Designing a minibinder for a Streptomyces esterase/lipase

The starting design is a 65-residue minibinder that lays two strands alongside strands of its target, an esterase/lipase family protein from an unclassified Streptomyces. Its two helices extend the interface.

Target sequence: MAGRFEADGWPTSHLDQWTYNATQPNATTAAQLADEVERVLGLTGATKVDVITHSMGALSSRYYLKNLGGAAKADAWVSLAGPNHGTDTAQWCGGAPCIEMRPGSDFLSALNSGDETPGSSRYATWGSPCDSVISPKSSVALSGAVNSTTACLNHSALRTDQTVYGEVMAHVR

Starting design: LKGKVFVIVSYDPSRGEWRAFLIIFDPYLTYLYNANNDGDDDDEDDDDDDDEFVKLFLADFDDDQ

The predicted pose of the binder on its target:
């Protein structure tokens, strides 16, 4: 509904929107991302997508890039406050994404093994020194990425900060 | 508890090609953090913020034609 409405407002651009169950394993979300990328590349004739993520979206999208052929199909990849090396916030819960986000989990060990930024994609991360959701705050940075530290922003504010937005746009262009 | 995927396609005349963007906003960690802290003292209005980011993103690419 919302995607169709916004697409009608931008004649040189199209917007679509869908949702997924955020409590499912990150690999399940990654498979859905893979299907969507194939659909969009087929419809547009583009050879690559740009991927912008907030929070756990970094993990599902990295799984796609590393394990499902996505590194060949993504140009820019962006993580805003992603728990790329886990977070202590996930220590006490029991759902699949919670177990996956624990520092040192089997999921993260596999995801981060070898090259954290595989292929020719352009990886960038933004982390805030004041993000209480990501602990330790060093979790966000990836080897091989352009890693930036923001002003003192809370976890959700990375999506609304004008400076971060401008930097993300410069990276994606 | 739902993550959001925004899919934006736009023609880039400087490249002579269509570009495609996926924007993925996942609420799982914010949900966990709020549950551990007994409530809503987190500065969270994700639905409106997600829409504003996407609107700004679209406007910037339309201006670059």

All structures and binding outcomes here are computational estimates, and none has been measured.

The binder's first strand pairs with the target from His14 to Tyr20, and its second from Asp50 to His54. Its first helix lies near target Met56 and Met101, its second against Arg159 and Tyr165. Each round alters the parent, the best design so far. Changed residues are always the binder's, and the partners they touch are the target's.

Q: In which direction do L22Q, I23V, F25R and L58V shift predicted affinity? Leu22 touches Val37 and Val49, Ile23 meets Ile52, Phe25 meets His54 and Arg159, and Leu58 meets Leu15.

A: Neither; affinity is likely about unchanged, and the parent stays. Gln22 hydrogen-bonds to Trp18 and Val23 still reaches Ile52, while Arg25 sits near the like-charged Arg159 and Val58 loses contact. Preserved backbone pairing may cushion these changes.

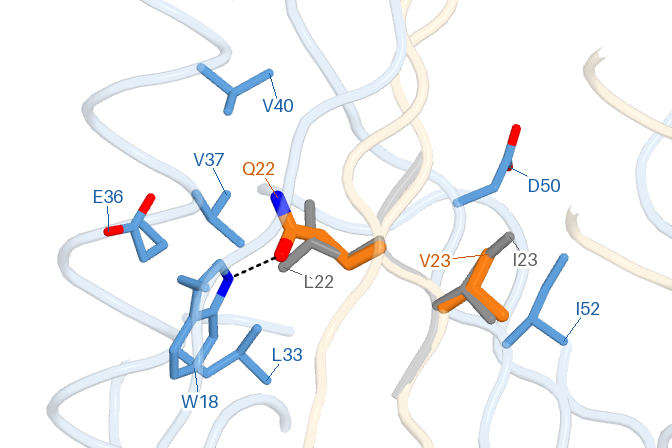
L22Q and I23V near target Trp18, Val37 and Ile52, with old side chains gray, new ones orange and target residues blue. Throughout, dashed lines are the polar contacts of just the one model drawn; the description keeps to bonds found in a majority of the models.

Q: What happens to binding with V9I, A20S, F25L and L32M? Val9 touches His14 and Thr44, Ala20 pairs with Asp50, Phe25 meets His54 and Arg159, and Leu32 meets Cys93.

A: Binding probably stays level, so nothing is kept. Ile9 holds Thr44 and adds Phe5, Ser20 reaches Val49, and Met32 retains Cys93. Leu25 only grazes its neighbors, suggesting that an aromatic ring is dispensable there.

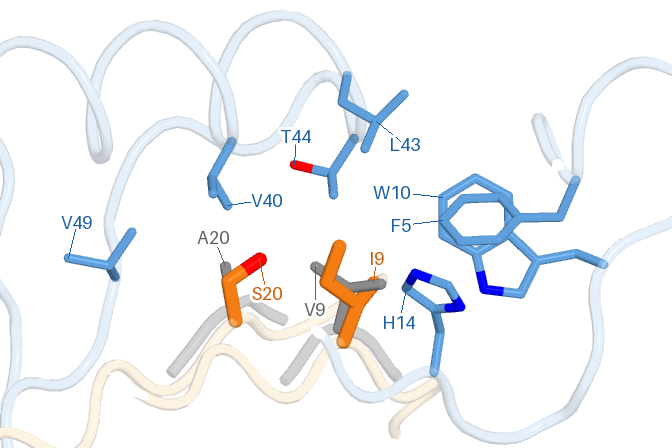
V9I and A20S near target Phe5, Thr44 and Val49.

Q: Do F6Y, A20V, L56R and F57V improve binding, or are they a liability? Phe6 touches Leu15 and Gln17, Ala20 offers only backbone pairing, Leu56 meets Tyr165, and Phe57 meets Ile52 and Met169.

A: They improve predicted binding, and all four enter the parent. Val20 nestles among Val40, Thr44 and Val49, plausibly filling nonpolar space that alanine leaves open. Arg56 adds a hydrogen bond to the Thr160 backbone, Val57 trades Ile52 for Tyr165, and Tyr6 keeps the same partners. No single change can claim the gain.

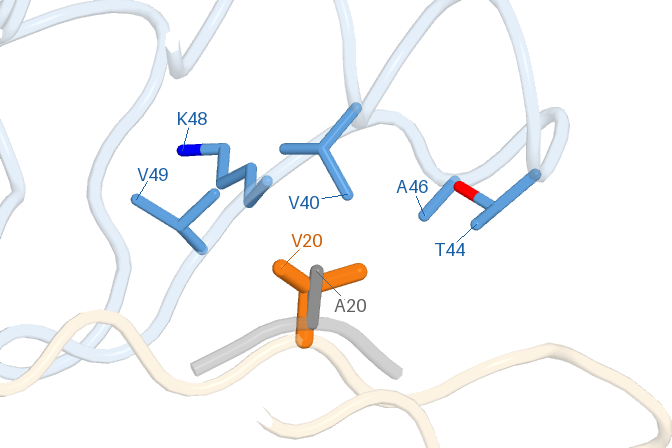
A20V beside target Val40, Thr44 and Val49.

Q: Which way do F21Y, D26S, Y28F and V57L move affinity? Phe21 touches Asp50, Ile52 and Val172, and Asp26 hydrogen-bonds to Tyr20. Tyr28 lies among Thr23, Met56, Pro97, Cys98 and Met101, and Val57 against Tyr165 and Met169.

A: Downward; affinity likely drops sharply. Tyr21 retains only Asp50, Ser26 loses the hydrogen bond, and Leu57 packs less against Tyr165. Phe28 shifts toward Thr87 and Ala90, so tyrosine's hydroxyl may help position the ring.

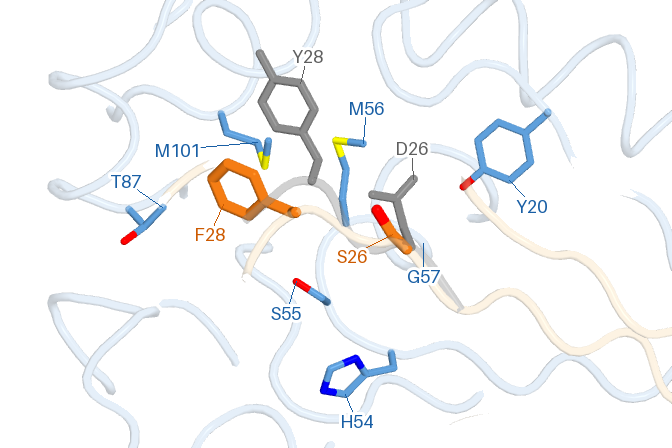
Y28F and D26S near target Tyr20, Met56, Thr87 and Met101.

Q: How does binding respond to D26N, P27V, F53I and D62S? Asp26 bonds to Tyr20, Pro27 touches Ala22, Phe53 spans Ile52, Arg159 and Tyr165, and Asp62 skims Ser13.

A: It probably deteriorates. Asn26 keeps the hydrogen bond and Ser62 remains peripheral, but Val27 leaves Ala22 and Ile53 holds only Tyr165. Thinner packing by both helices could explain the loss.

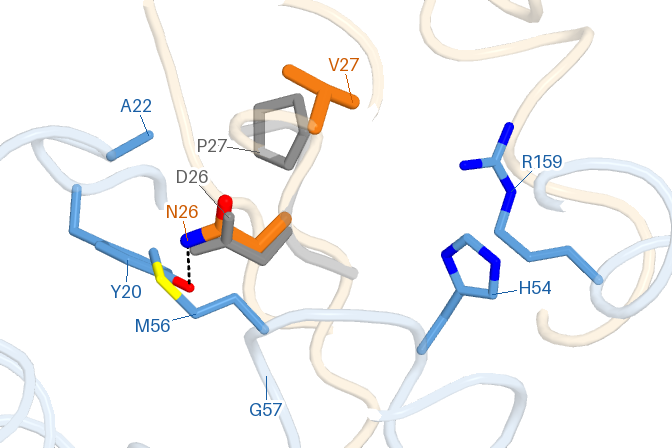
D26N and P27V near target Tyr20, Ala22 and Met56.

Q: Are L1A, S10A, L22Q and I23F a help or a liability? Leu1 touches Ala22 and Thr23, Ser10 hydrogen-bonds to Thr12 and Ser13, Leu22 pairs with Asp50 and Ile52, and Ile23 meets Ile52.

A: Neither; they are predicted to be roughly neutral, and the parent stands. Ala1 and Gln22 keep their backbone bonds and Phe23 still meets Ile52, though Ala10 loses its hydrogen bonds. At positions 22 and 23, the backbone seems to matter more than the side chain.

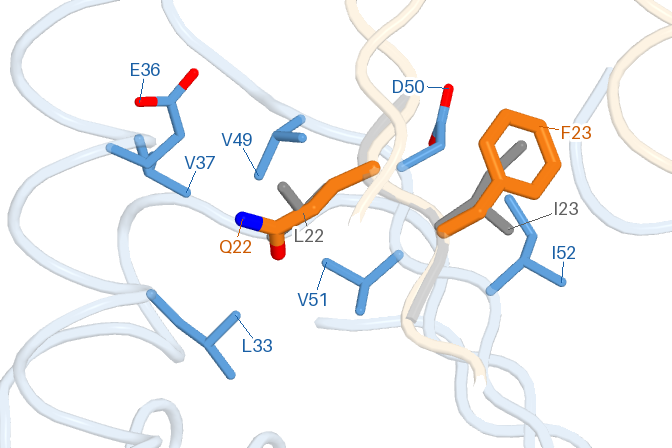
L22Q and I23F near target Val37, Asp50 and Ile52.

Q: Where does affinity go with L1N, F21M, D26M and F61Y? Leu1 touches Ala22 and Thr23, Phe21 meets Asp50, Ile52 and Val172, Asp26 bonds to Tyr20, and Phe61 brushes Ser13.

A: Downward; it likely drops. Asn1 keeps only its backbone bond, Met21 shifts to Ile52 and Met169, and Tyr61 makes glancing contacts. Met26 touches Tyr20 without hydrogen-bonding, perhaps removing a polar anchor.

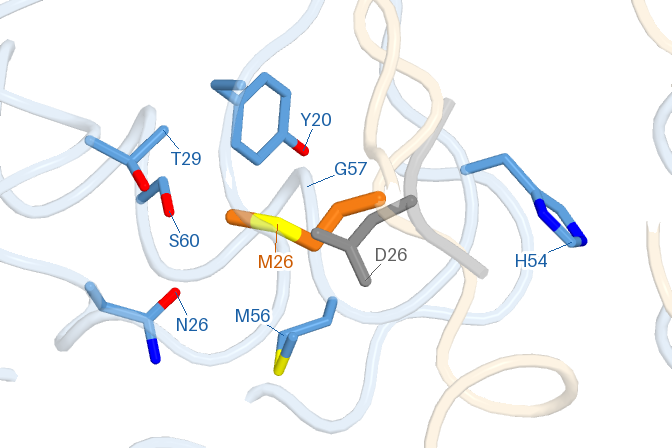
D26M near target Tyr20 and Met56.

Q: What happens to binding with V7E, R19H, F25E and F53S? Val7 touches Glu36 and Val40, Arg19 forms a salt bridge with Asp50, and Phe25 and Phe53 both lean on Arg159.

A: Binding probably deteriorates, and the binder shifts position. Glu25 gains a salt bridge to Arg159, but His19 offers Asp50 only a hydrogen bond and Ser53 disengages. Glu7 bonds to Trp18 yet sits near the acidic Asp16 and Glu36, which plausibly repel it.

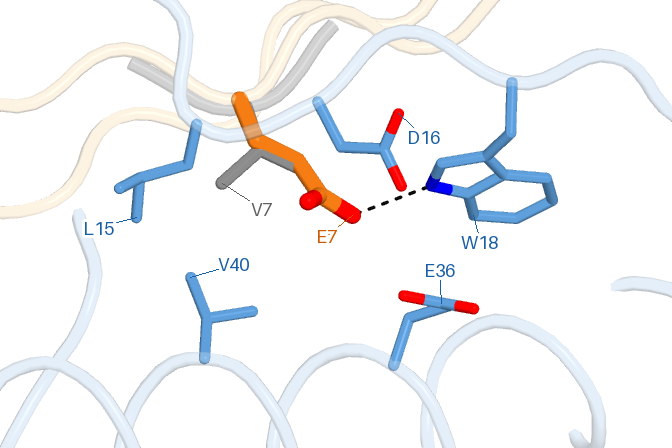
V7E near target Asp16, Trp18 and Glu36.

Q: Do G3S, F21W, L29V and F53I help or hurt? Gly3 pairs with Tyr20, and Phe21 touches Asp50, Ile52 and Val172. Leu29 sits among Pro83, Thr87, Thr89, Met101 and Val133, while Phe53 spans Ile52, Arg159 and Tyr165.

A: They are a large predicted liability, although Ser3 and Trp21 add hydrogen bonds. Val29 reaches only Val133 and His155, and Ile53 leaves Ile52 and Tyr165. These smaller side chains probably underfill their sites.

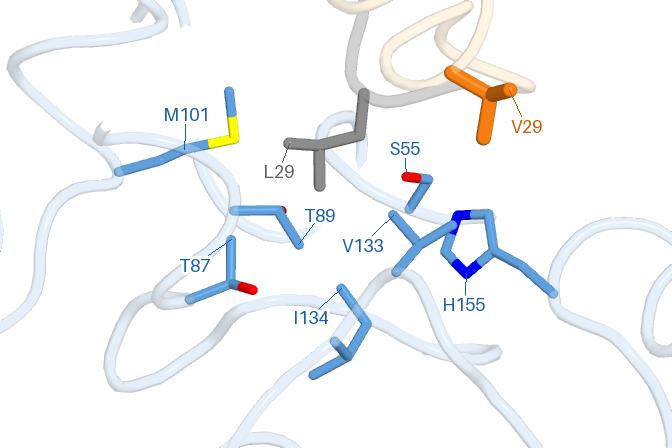
L29V near target Thr87, Met101, Val133 and His155.

Q: In which direction do K4S, V7T, D43L and D50N shift affinity? Lys4 skims the target strand around Thr19, Val7 touches Glu36 and Val40, Asp43 has no stable partner, and the binder's Asp50 forms a salt bridge with Arg159.

A: Upward; affinity likely rises, and all four join the parent. Thr7 keeps Val40 and hydrogen-bonds to Glu36, a natural fit for a partly polar site. Leu43 reaches Asn154, Asn50 hydrogen-bonds to Arg159, and Ser4 stays marginal. The binder's Glu44 backbone now bonds to target Ser156 and Arg159, so a better-seated loop may contribute.

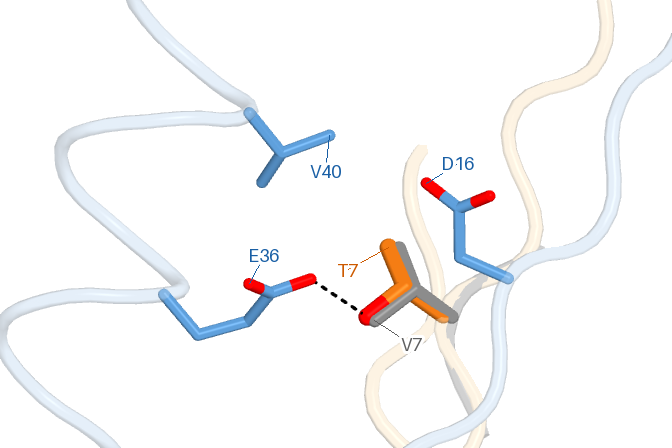
V7T beside target Asp16, Glu36 and Val40.

Q: What becomes of binding with V9A, Y28F, Y33K and D46E? Val9 touches His14 and Thr44, Tyr28 occupies its site by Met56 and Pro97, Tyr33 meets Ser132 and Val133, and the Asp46 backbone bonds to Arg159.

A: It probably deteriorates greatly, despite a salt bridge from Glu46 to Arg159. Ala9 keeps only backbone pairing, Lys33 disengages, and Phe28 again moves toward Thr87. Lost packing at several sites seems to outweigh the new charge pair.

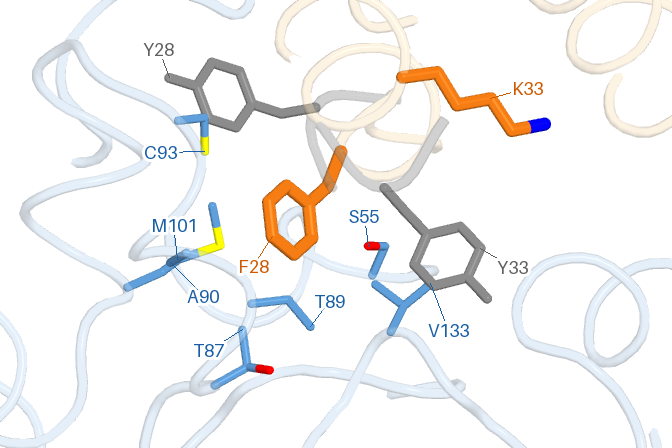
Y28F and Y33K near target Thr87, Met101 and Val133.

Q: Are Y28V, L43V, D60E and Q65R an improvement or a liability? Tyr28 reaches from Thr23 to Met101, Leu43 touches Asn154, Asp60 hydrogen-bonds to Tyr165, and Gln65 is free.

A: A liability, by prediction. Val28 reaches only Ala22 and Met56, apparently too short to stand in for the ring. Val43 merely grazes Asn154, Glu60 trades Tyr165 for Met169 and a salt bridge to Arg173, and Arg65 stays free.

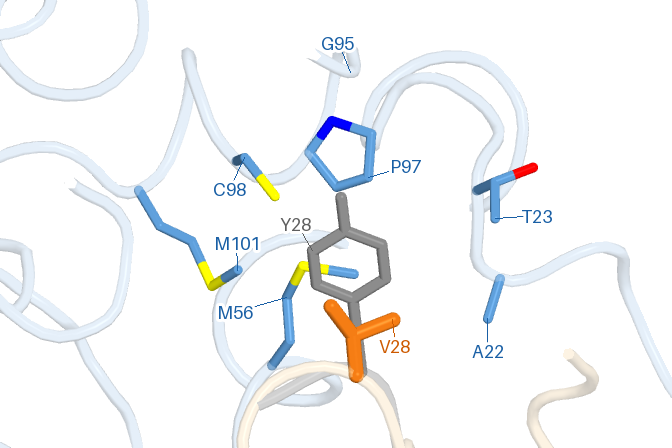
Y28V near target Ala22, Met56, Pro97 and Met101.

Q: Which way do S4M, V5T, D49I and V54D move affinity? Ser4 skims the target strand, Val5 touches Trp18, Tyr20 and Leu33, Asp49 forms a salt bridge with Arg159, and Val54 meets Leu15.

A: Downward; affinity likely drops. Met4 gains Gln17 and Thr19, but Thr5 keeps only Trp18, Ile49 forfeits the salt bridge, and Asp54 sets a charge against Leu15. Mismatched polarity is a plausible cause.

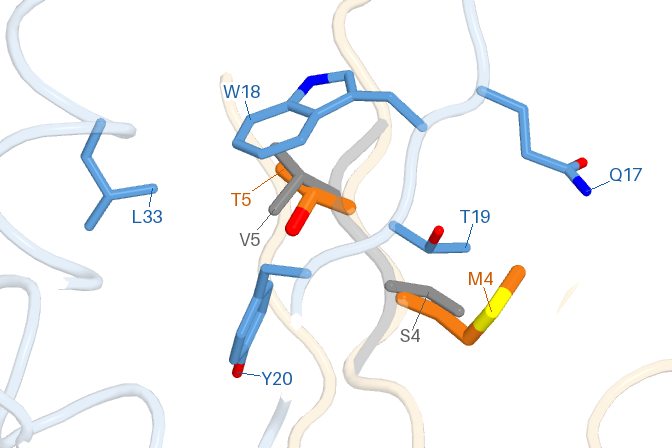
V5T and S4M near target Gln17, Trp18, Tyr20 and Leu33.

Q: How does binding fare with V9N, E44L, R56Y and D64N? Val9 touches His14 and Thr44, the Glu44 backbone bonds to Ser156 and Arg159, Arg56 rests on Tyr165, and Asp64 brushes Thr12.

A: It probably deteriorates severely. Leu44 keeps the backbone bonds, Tyr56 adds Gln162, Asn64 comes free, and Asn9 still pairs with His14 and touches Thr44. The contacts do not explain so large a loss, though asparagine may suit this strand poorly, as the tolerated valine and isoleucine are both branched and nonpolar.

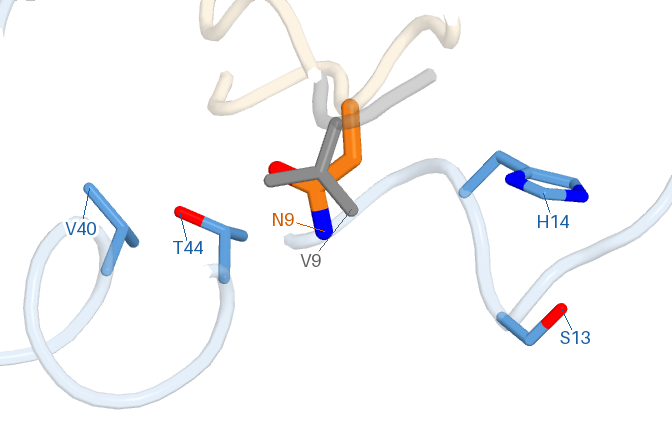
V9N near target His14, Val40 and Thr44.

Q: Do G3V, W18F, F21K and Q65I help or hinder? Gly3 pairs with Tyr20, the binder's Trp18 touches Trp10, Thr12 and Thr44, Phe21 meets Asp50 and Val172, and Gln65 is free.

A: They are expected to hinder binding. Val3 adds packing with Tyr20 and Ala22, and Ile65 stays free, but Phe18 keeps only Thr44 and Lys21 only Val172. Reduced aromatic coverage may be the cost.

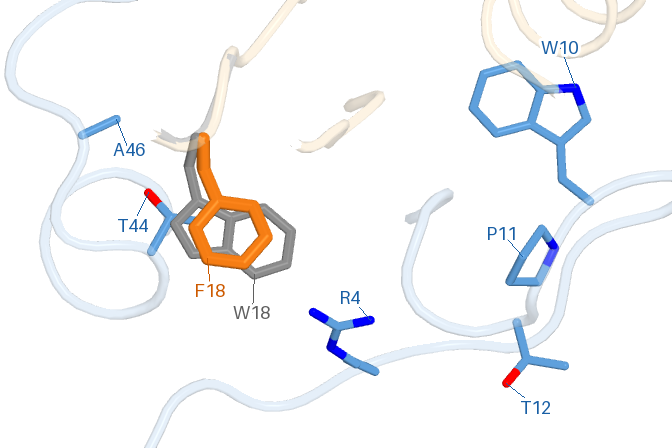
W18F near target Trp10, Thr12 and Thr44.

Q: Where does affinity go with Y6F, Y11F, I23P and D63T? Tyr6 touches Leu15 and Gln17, Ile23 meets Ile52, and both the Tyr11 backbone and Asp63 bond to Thr12.

A: Downward; it likely drops. Phe6 keeps its partners, but Phe11 and Thr63 release Thr12, and Pro23 scarcely reaches Ile52. Proline lacks a backbone NH and may distort a strand that accepts valine or phenylalanine here.

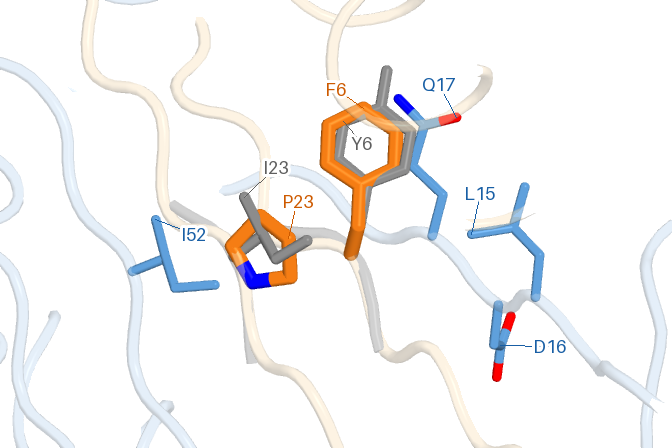
Y6F and I23P near target Leu15, Gln17 and Ile52.

Q: What happens to binding with F21Y, D26S, L43E and V57F? Phe21 touches Asp50 and Val172, Asp26 bonds to Tyr20, Leu43 meets Asn154, and Val57 meets Tyr165 and Met169.

A: Binding probably deteriorates. Phe57 adds Ile52, and Glu43 bonds to His155 and Ser156 but approaches the like-charged Asp131. Tyr21 loses Val172 and Ser26 loses Tyr20, as in round 4, casting suspicion on this pair without separating them.

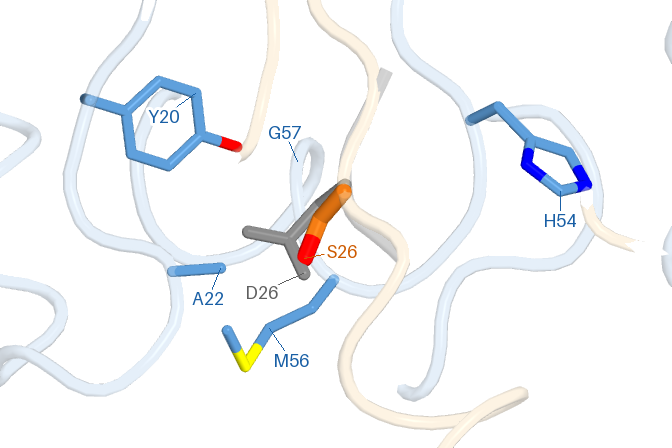
D26S near target Tyr20 and Met56.

The best design comes from round 10 and carries K4S, F6Y, V7T, A20V, D43L, D50N, L56R and F57V. It is predicted to bind better than the start, with a confidently modelled interface.

Final design: LKGSVYTIVSYDPSRGEWRVFLIIFDPYLTYLYNANNDGDDDLEDDDDDNDEFVKRVLADFDDDQ

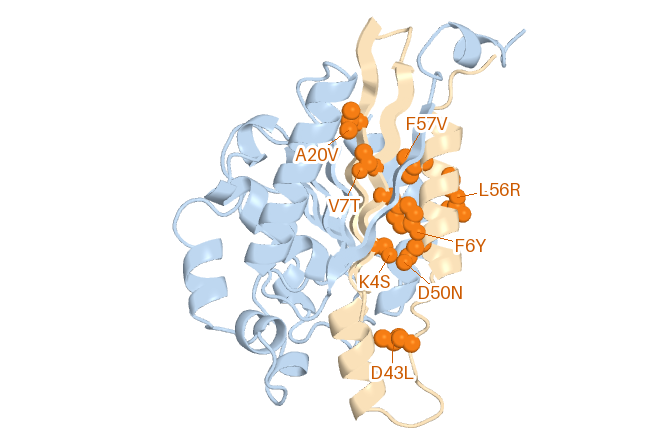
The final complex, with the target pale blue, the binder pale orange and side chains that differ from the start as orange spheres.

What does this target want? Changes always come in groups, so single-position lessons are inferences. The predictions favor intact backbone pairing along both binder strands, with branched nonpolar side chains at 5, 9 and 20, threonine at 7 beside target Glu36, and aromatic Trp18 and Phe21. They favor the binder's Asp26 against target Tyr20, with Tyr28, Leu29 and Tyr33 seating the first helix. Around target Arg159 and Tyr165, they favor an acid at binder position 49 and a large ring at 53.

Binder positions 22, 23 and 25 appear more forgiving. The predictions argue against proline at 23, acids facing target Glu36 or Leu15, and shrinking the side chains at 9, 28, 29 or 53, even when polar contacts are gained elsewhere.